The target is Sporulation initiation factor Spo0A C-terminal domain-containing protein, from Erysipelotrichales.

Target sequence: MEKEIERKSLYRRVTCELHKIGTPAHIKGHNYLRTAIIKMYEDATYHGNMMKRLYPDVADEYETNVSCVERGIRNAIEVAWSRGNLAILEEIFGNTISYSKTKPTNSEFIAMIVDRLKLEDLE

Starting nanobody, numbered sequentially: QVQLVESGGGLVQAGGSLRLSCAASGFTDSRYYMGWYRQAPGKEREFVAAISVGLGFTYYADSVKGRFTISRDNAKNTVYLQMNSLKPEDTAVYYCAVRNFFGLTDVDGVAYWGQGTQVTVSS

Predicted structure:
């Protein structure tokens, strides 16, 4: 049931979104984040199971631990949020983003990108 | 233009249940969250629950996790909050909300508020 071509296409789509958002491509957190998004896209039940399933499964893939995965993802999101282009973020997420807004949690960020990718699949 | 019409509030005994409804209209952007916030007398408005439009990802405040369930009727653009095992500390005005911003606990990110519906839980 797993299709190599579908995964390569999803990988490219997620990478494109992360590039637009401004996550640095050269940090480990970028790779963890991309993998987490792909896993949640393929199995939405990861959303309610960040600590028990998502982070451990990403950690296993990269031969690291849950703490490194969680922190790496949080750092990648924080870098994008603090350095990101507000106009691009607004275009992607369809809203006006305030300088004073609390940055998203890991779960919020990952889920929003997954949700967006799934909505694109409906057309 | 966005209209949020709430219903379902009232008086209930501790341990009882209520179901809140919020019908939304006037949206042109499919990239939003619908949710519920509440404000007890003398307290700040706080996040309760939210649901995304795409895959229906749900989010809950720790204080209500396991007792409240948020759901959405896609056909009617209506969100529901099923509140079970109600406690006196759940007494508050409950507000339906629509938001396009990250940081669900940041009330400044809410784009549209309902008028609020009173929930009173007697001991």
């Amino acid at each position: 049931m797993e299709k190599e071509i579908e995964r390569k296409s999803l990988y490219r789509r997620v990478t494109c979104e992360l590039h637009k958002i401004g996550t640095p491509a050269h940090i480990k957190g970028h790779n963890y984040l991309r993998t987490a998004i792909i896993k949640m896209y393929e199995d939405a039940t990861y959303h309610g199971n960040m600590m028990k399933r998502l982070y451990p499964d990403v950690a296993d893939e990269y031969e690291t631990n849950v703490s490194c995965v969680e922190r790496g993802i949080r750092n990648a999101i924080e870098v994008a949020w603090s350095r990101g282009n507000l106009a691009i973020l607004e275009e992607i997420f369809g809203n006006t983003i305030s300088y004073s807004k609390t940055k998203p949690t890991n779960s919020e960020f990952i889920a929003m990108i997954v949700d967006r990718l799934k909505l694109e699949d409906l057309e | 233009q966005v209209q949020l019409v709430e219903s379902g509030g009232g008086l209930v005994q501790a341990g009882g249940s209520l179901r809140l409804s919020c019908a939304a209209s006037g949206f042109t952007d499919s990239r939003y969250y619908m949710g519920w916030y509440r404000q007890a007398p003398g307290k700040e408005r706080e996040f309760v629950a939210a649901i995304s439009v795409g895959l229906g990802f749900t989010y809950y405040a720790d204080s209500v996790k396991g007792r409240f369930t948020i759901s959405r009727d896609n056909a009617k653009n209506t969100v529901y909050l099923q509140m079970n095992s109600l406690k006196p500390e759940d007494t508050a005005v409950y507000y339906c909300a629509v938001r396009n911003f990250f940081g669900l606990t940041d009330v400044d990110g809410v784009a549209y508020w309902g008028q609020g519906t009173q929930v009173t839980v007697s001991s």

All structures and binding outcomes here are computer predictions, not measurements.

## Position 109

In the binder's CDR3, Gly109 has no lasting target contact, so what does Gly109 to Val do? It is predicted to weaken binding and leaves the docking uncertain. Contacts don't explain this, though the loop may need glycine's flexibility.

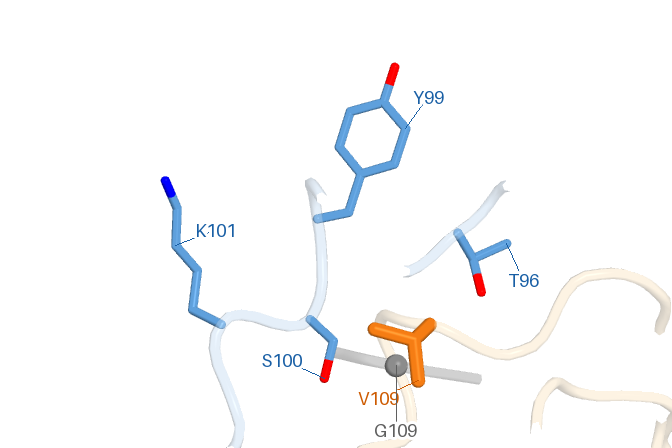
Gly109 to Val (old side chain gray, new orange) with target Thr96, Tyr99, Ser100 and Lys101 (blue). These views use one predicted model apiece and draw its polar contacts as dashes; only those that persist from model to model count as bonds in the text.

## Positions 29 and 102

Asp29 in CDR1 grazes target Gly94, while Phe102 in CDR3 nestles among target Trp81, Phe93, Pro104, Phe109 and Met112. What follows from Asp29 to Glu with Phe102 to Arg? The predicted effect is strongly negative, and no reliable complex emerges. A charge in that hydrophobic pocket is a plausible cause, but neither substitution is tested alone.

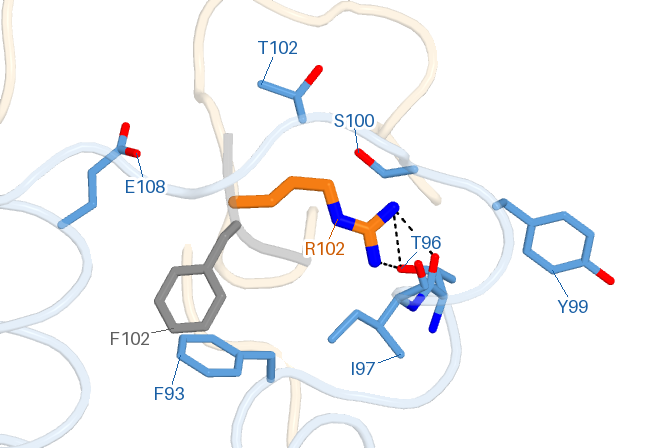
Phe102 to Arg near target Phe93, Thr96, Ile97 and Glu108.

## Position 59

Tyr59 in CDR2 hydrogen-bonds to target His47 and rests against it and Glu108. How does Tyr59 to Ile fare? It underperforms badly in silico, with no dependable placement. A short, branched side chain probably cannot replace the flat ring.

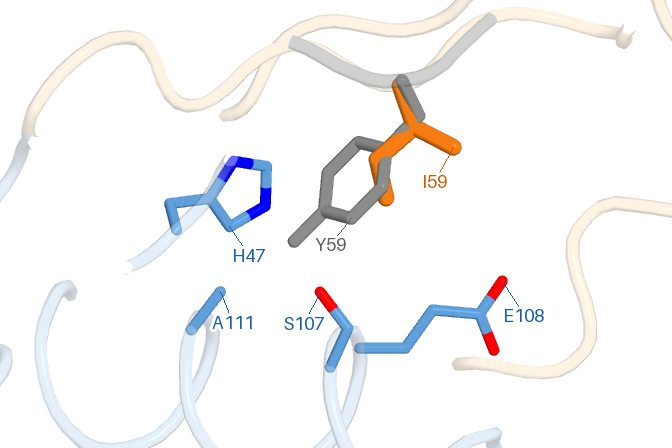
Tyr59 to Ile with target His47, Ser107, Glu108 and Ala111.

## Position 101

Phe101 in CDR3 makes no consistent target contact. Does Phe101 to Ile matter? The mutant is predicted to bind more weakly, and its position is unresolved. With no contact to lose, the cause may be altered loop shape.

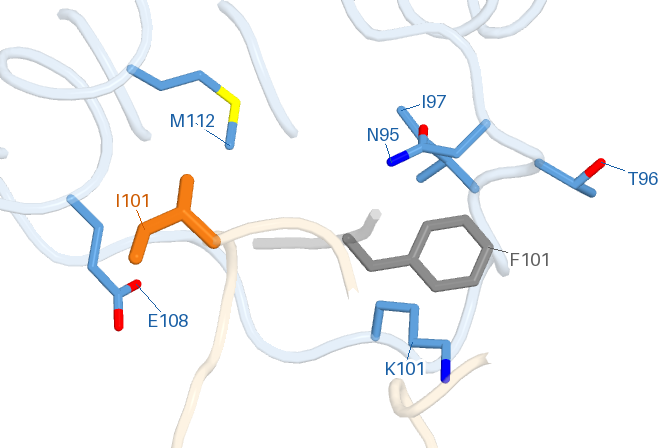
Phe101 to Ile on the parent's pose, near target Asn95, Ile97 and Met112.

## Positions 29 and 57

Asp29 skims target Gly94, and Phe57 in CDR2 lies against target Met40, Ala44, His47, Ala111, Val114 and Asp115. What about Asp29 to Glu with Phe57 to Leu? Predicted binding weakens sharply, and the docking becomes doubtful. Leucine may underfill the ring's site, although Glu29 could contribute.

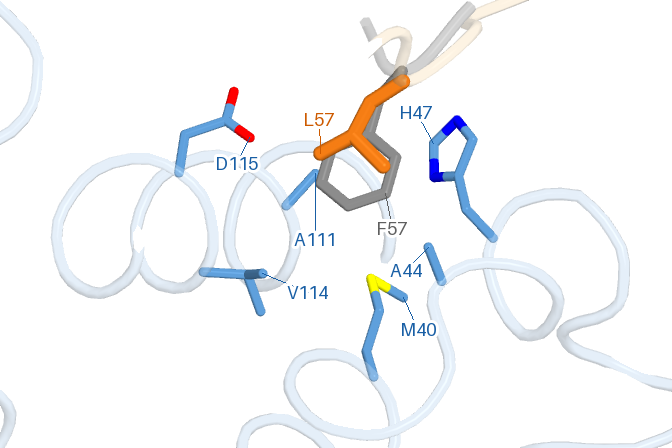
Phe57 to Leu with target Met40, Ala44, His47 and Val114.

## Position 101

What does Phe101 to Val do at this CDR3 position, which lacks a stable target contact? The predicted effect is negative, without a trustworthy complex. Valine, like isoleucine, branches next to the backbone, which may not suit this loop.

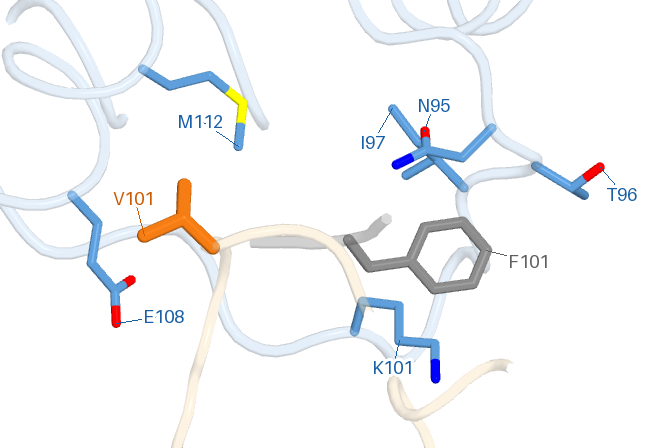
Phe101 to Val on the parent's pose, near target Asn95, Ile97 and Met112.

## Position 59

How does Tyr59 to Leu affect the site against target His47 and Glu108? It is predicted to weaken binding greatly, leaving the arrangement unclear. As with isoleucine, hydrophobicity without a ring seems insufficient.

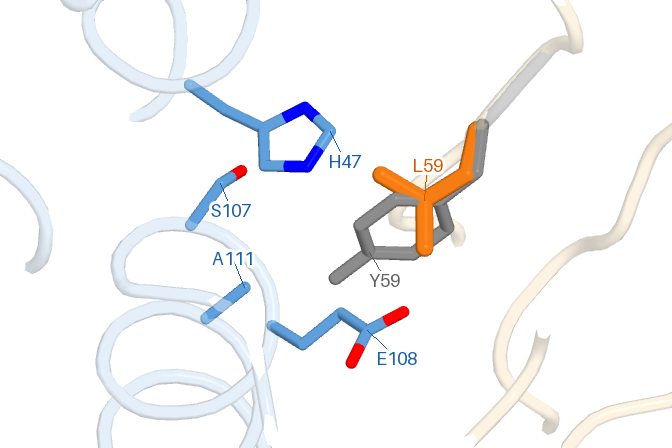
Tyr59 to Leu on the parent's pose, with target His47, Glu108 and Ala111.

## Position 106

Asp106 in CDR3 touches target Thr102 and hydrogen-bonds to its backbone. What comes of Asp106 to Trp? The mutant underperforms in silico and finds no convincing fit. A bulky ring probably cannot reproduce the carboxylate's bond to this polar loop.

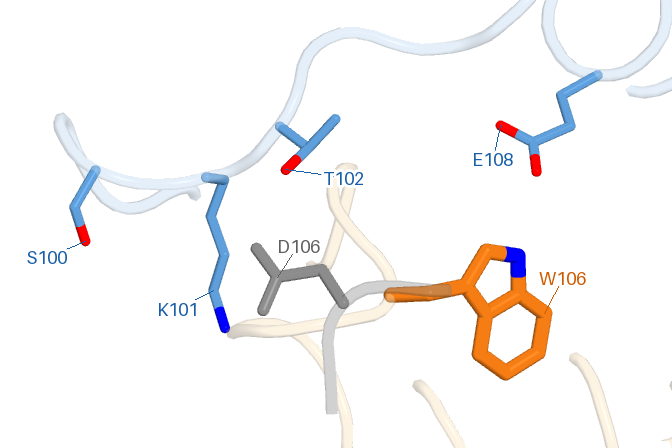
Asp106 to Trp on the parent's pose, with target Ser100, Lys101 and Thr102.

## Position 31

Arg31 in CDR1 hydrogen-bonds to the backbone of target Glu91 and Ile92, but sits near the like-charged target Arg116. What does Arg31 to Asp bring? The predicted effect is negative, and the docking is uncertain. Aspartate cannot donate hydrogen bonds to backbone carbonyls, which likely outweighs any relief from repulsion.

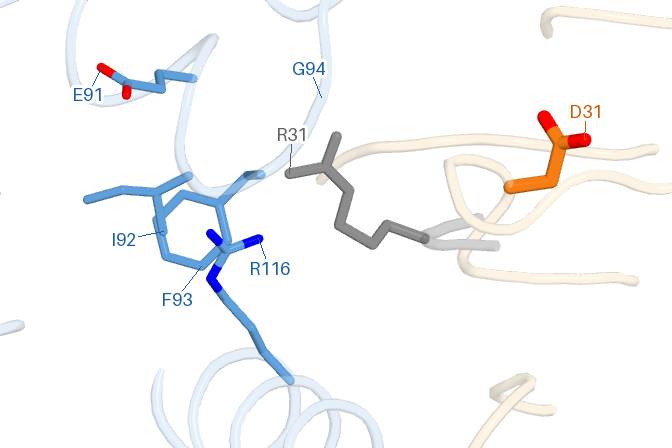
Arg31 to Asp with target Glu91, Ile92 and Arg116.

## Position 59

Tyr59 contacts target His47 and Glu108, with a hydrogen bond to the former. What happens with Tyr59 to Phe? It is predicted to strengthen binding greatly, and this mutant becomes the parent. Phe59 keeps both neighbors and adds target Ser107 and Ala111, while the binder's Thr58 backbone now bonds to His47. Shedding the hydroxyl apparently lets the ring settle more snugly.

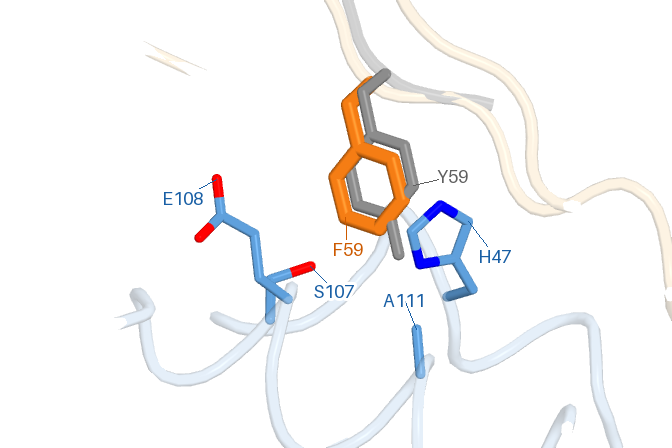
Tyr59 to Phe with target His47, Ser107, Glu108 and Ala111.

## Position 108

The binder's Asp108, in CDR3, brushes target Ser98 and Ser100. Does Asp108 to Glu make a difference? Predicted binding is essentially unchanged, so the parent stays. Glutamate only grazes target Ser98, Tyr99 and Lys101, although the binder's Asp106 gains a bond to that lysine's backbone. This peripheral site seems to accept either acid.

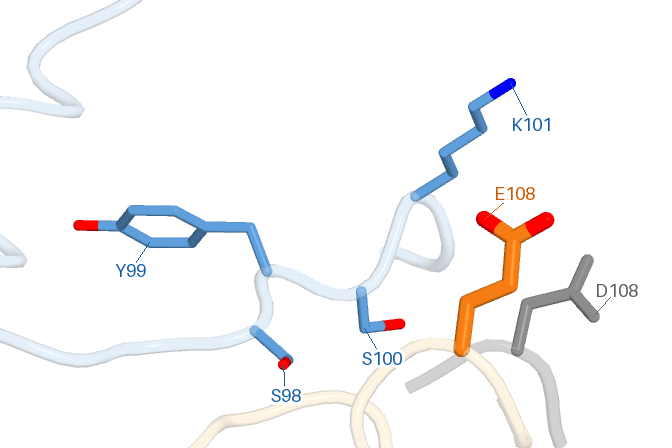
Asp108 to Glu with target Ser98, Tyr99, Ser100 and Lys101.

## Position 57

Phe57 occupies the site lined by target Met40, Ala44, His47, Ala111, Val114 and Asp115. How does Phe57 to Ile compare? It underperforms by a wide margin in silico, with no reliable docking. This lone substitution suggests that the site needs a broad ring.

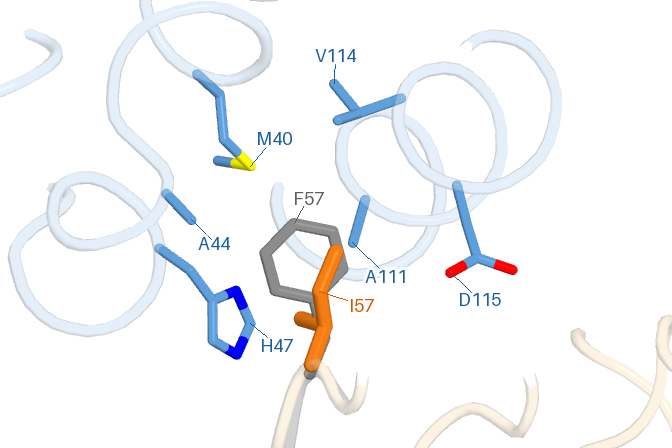
Phe57 to Ile with target Met40, Ala44, His47 and Val114.

## Position 103

In the parent, Gly103 of CDR3 lightly touches target Thr102, Lys103, Pro104 and Glu108. What is the effect of Gly103 to Phe? Binding is predicted to weaken severely, and the complex is poorly defined. There is probably no room for a ring where the backbone runs so near the target.

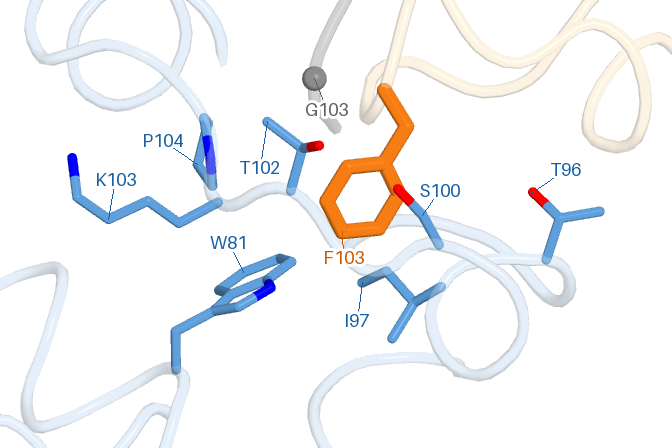
Gly103 to Phe near target Trp81, Thr102, Lys103 and Pro104.

## Positions 53 and 101

Val53 in CDR2 grazes target Asp115, and Phe101 now rests on target Phe93 and Met112. What do Val53 to Ser and Phe101 to Pro do together? The mutant outperforms the parent in silico and replaces it.

Ser53 bonds to Asp115 through its backbone, and Pro101 retains the phenylalanine's contacts. The binder's Arg31 gains a bond to the target Glu90 backbone, leans on Ile92 and moves clear of Arg116. Binder Tyr32 meets target Gly94, while Phe59 loses target Ser107. The added bonds or a stiffer CDR3 could be responsible, but the credit cannot be divided.

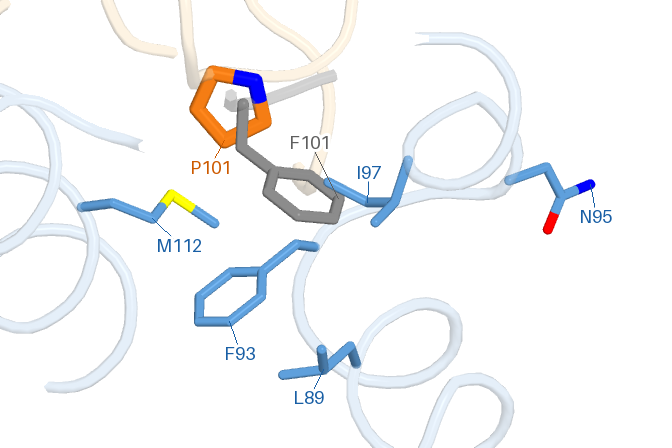
Phe101 to Pro with target Phe93, Ile97 and Met112.

## Position 54

Gly54 in CDR2 makes a backbone hydrogen bond to target Asp115. What does Gly54 to Lys change? The predicted effect is neutral, and the parent is kept. Lysine preserves the bond and reaches target Lys118 and Leu119, while binder Asn100 gains a bond to the target Thr96 backbone. Repulsion from Lys118 may cancel the extra contact.

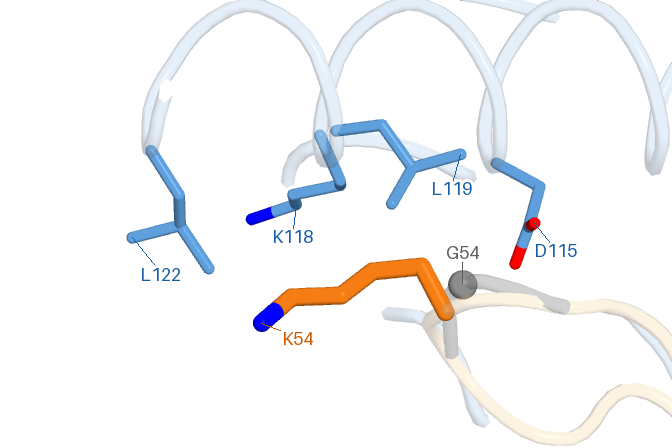
Gly54 to Lys with target Asp115, Lys118, Leu119 and Leu122.

## Positions 30 and 56

Ser30 in CDR1 skims target Leu119, and Gly56 in CDR2 skims target Asp115. How does Ser30 to Thr with Gly56 to Ile fare? The pair is predicted to weaken binding. Thr30 holds no contact, Ile56 meets target Lys118, and binder Ser53 adds a bond to Asp115. Binder Arg31 trades its target Glu90 bond for one to Ile92 and returns near Arg116, while Tyr32 leaves target Gly94. Either substitution might have shifted CDR1 unfavorably.

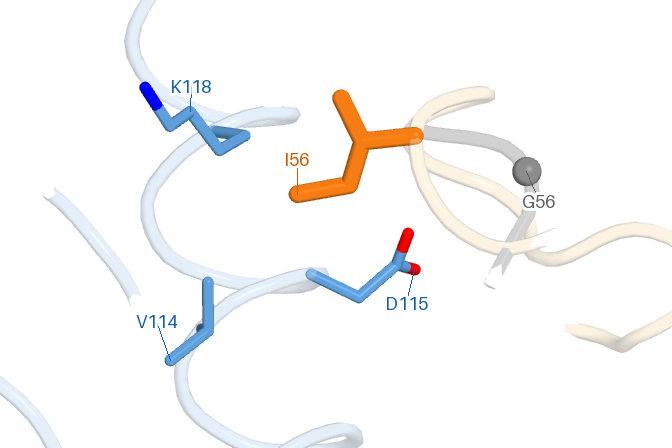
Gly56 to Ile with target Val114, Asp115 and Lys118.

## Positions 54 and 105

Gly54 bonds to target Asp115, whereas Thr105 in CDR3 has no persistent partner. What results from Gly54 to Lys with Thr105 to Arg? This mutant underperforms in silico. Lys54 keeps the bond and touches target Lys118, Leu119 and Leu122, but Arg105 merely brushes target Glu108. Binder Ser53 adds a bond to Asp115, yet Arg31 loses its hold on target Glu90, Glu91 and Ile92. Since Lys54 alone is neutral, Arg105 or the combination is the likely cause.

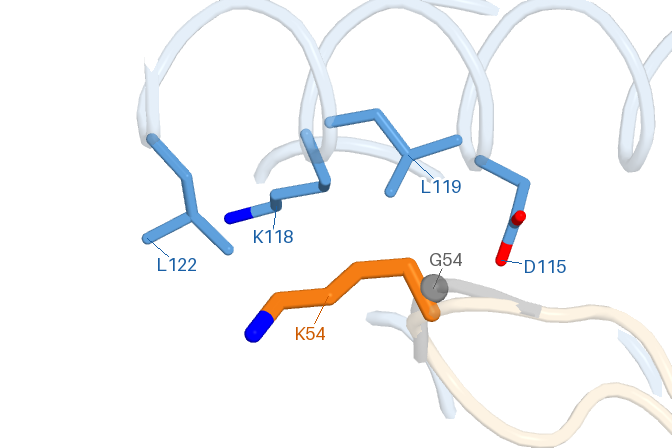
Gly54 to Lys with target Asp115, Lys118, Leu119 and Leu122.

## Positions 54 and 109

The backbones of Gly54 and Gly109 now bond to target Asp115 and Thr96, respectively. What about Gly54 to Lys with Gly109 to Ser? The predicted effect is negative. Lys54 again keeps its bond and reaches target Lys118, Leu119 and Leu122, but Ser109 loses Thr96, and binder Arg31 slips off target Gly94. Together with the valine result, this suggests that position 109 needs a backbone shape that glycine adopts most easily.

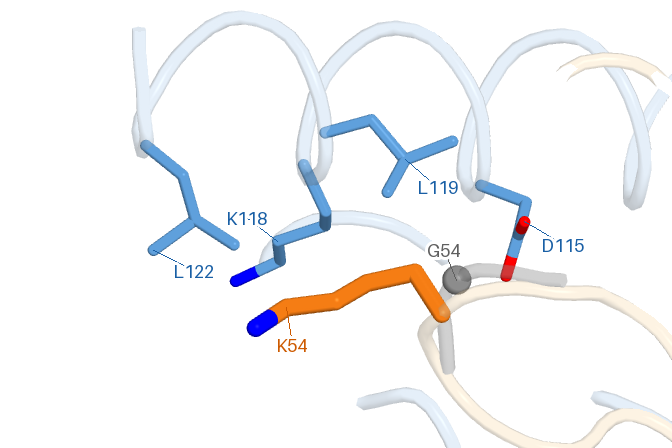
Gly54 to Lys near target Asp115, Lys118, Leu119 and Leu122.

## What the target wants

The best design carries Val53 to Ser, Tyr59 to Phe and Phe101 to Pro, and is predicted to bind far more strongly than the starting nanobody.

Final sequence: QVQLVESGGGLVQAGGSLRLSCAASGFTDSRYYMGWYRQAPGKEREFVAAISSGLGFTFYADSVKGRFTISRDNAKNTVYLQMNSLKPEDTAVYYCAVRNPFGLTDVDGVAYWGQGTQVTVSS

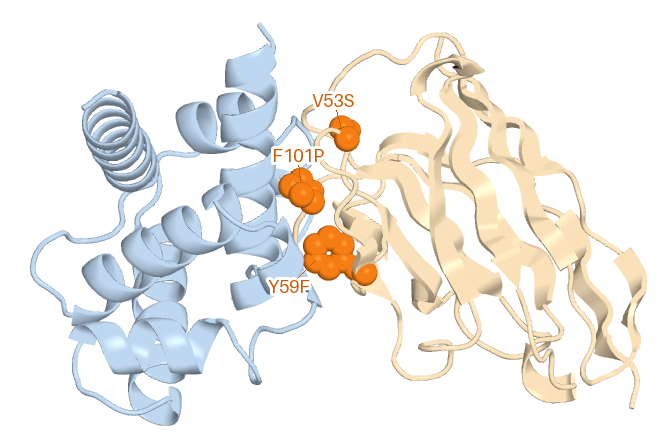
The final complex, with the target pale blue, the binder pale orange and the changed side chains as orange spheres.

The predictions favor aromatic rings against the target's helices. Binder Phe57 fills the site around target Met40, Ala44 and Val114, and Phe59 lies on target His47, Glu108 and Ala111, where it is preferred to tyrosine. Phe102 occupies the hydrophobic pocket around target Trp81, Phe93 and Met112, with Pro101 alongside, favored in combination with Ser53.

Hydrogen bonds surround these rings. Binder residues 52 to 55 grip target Asp115, largely through their backbone, and the backbones of Gly103 and Leu104 hold target Glu108. The predictions also favor a long hydrogen-bond donor, Arg31, for the backbone of target Glu90 and Glu91, a small acceptor, Asp106, for target Ser100 and Thr102, and glycine at binder positions 103 and 109.

In the binder, they disfavor branched aliphatic side chains at 57, 59 and 101, bulky rings at 103 and 106, an acid at 31 and probably a charge at 102. Lysine at 54 and glutamate at 108 are each tolerated, with no predicted gain.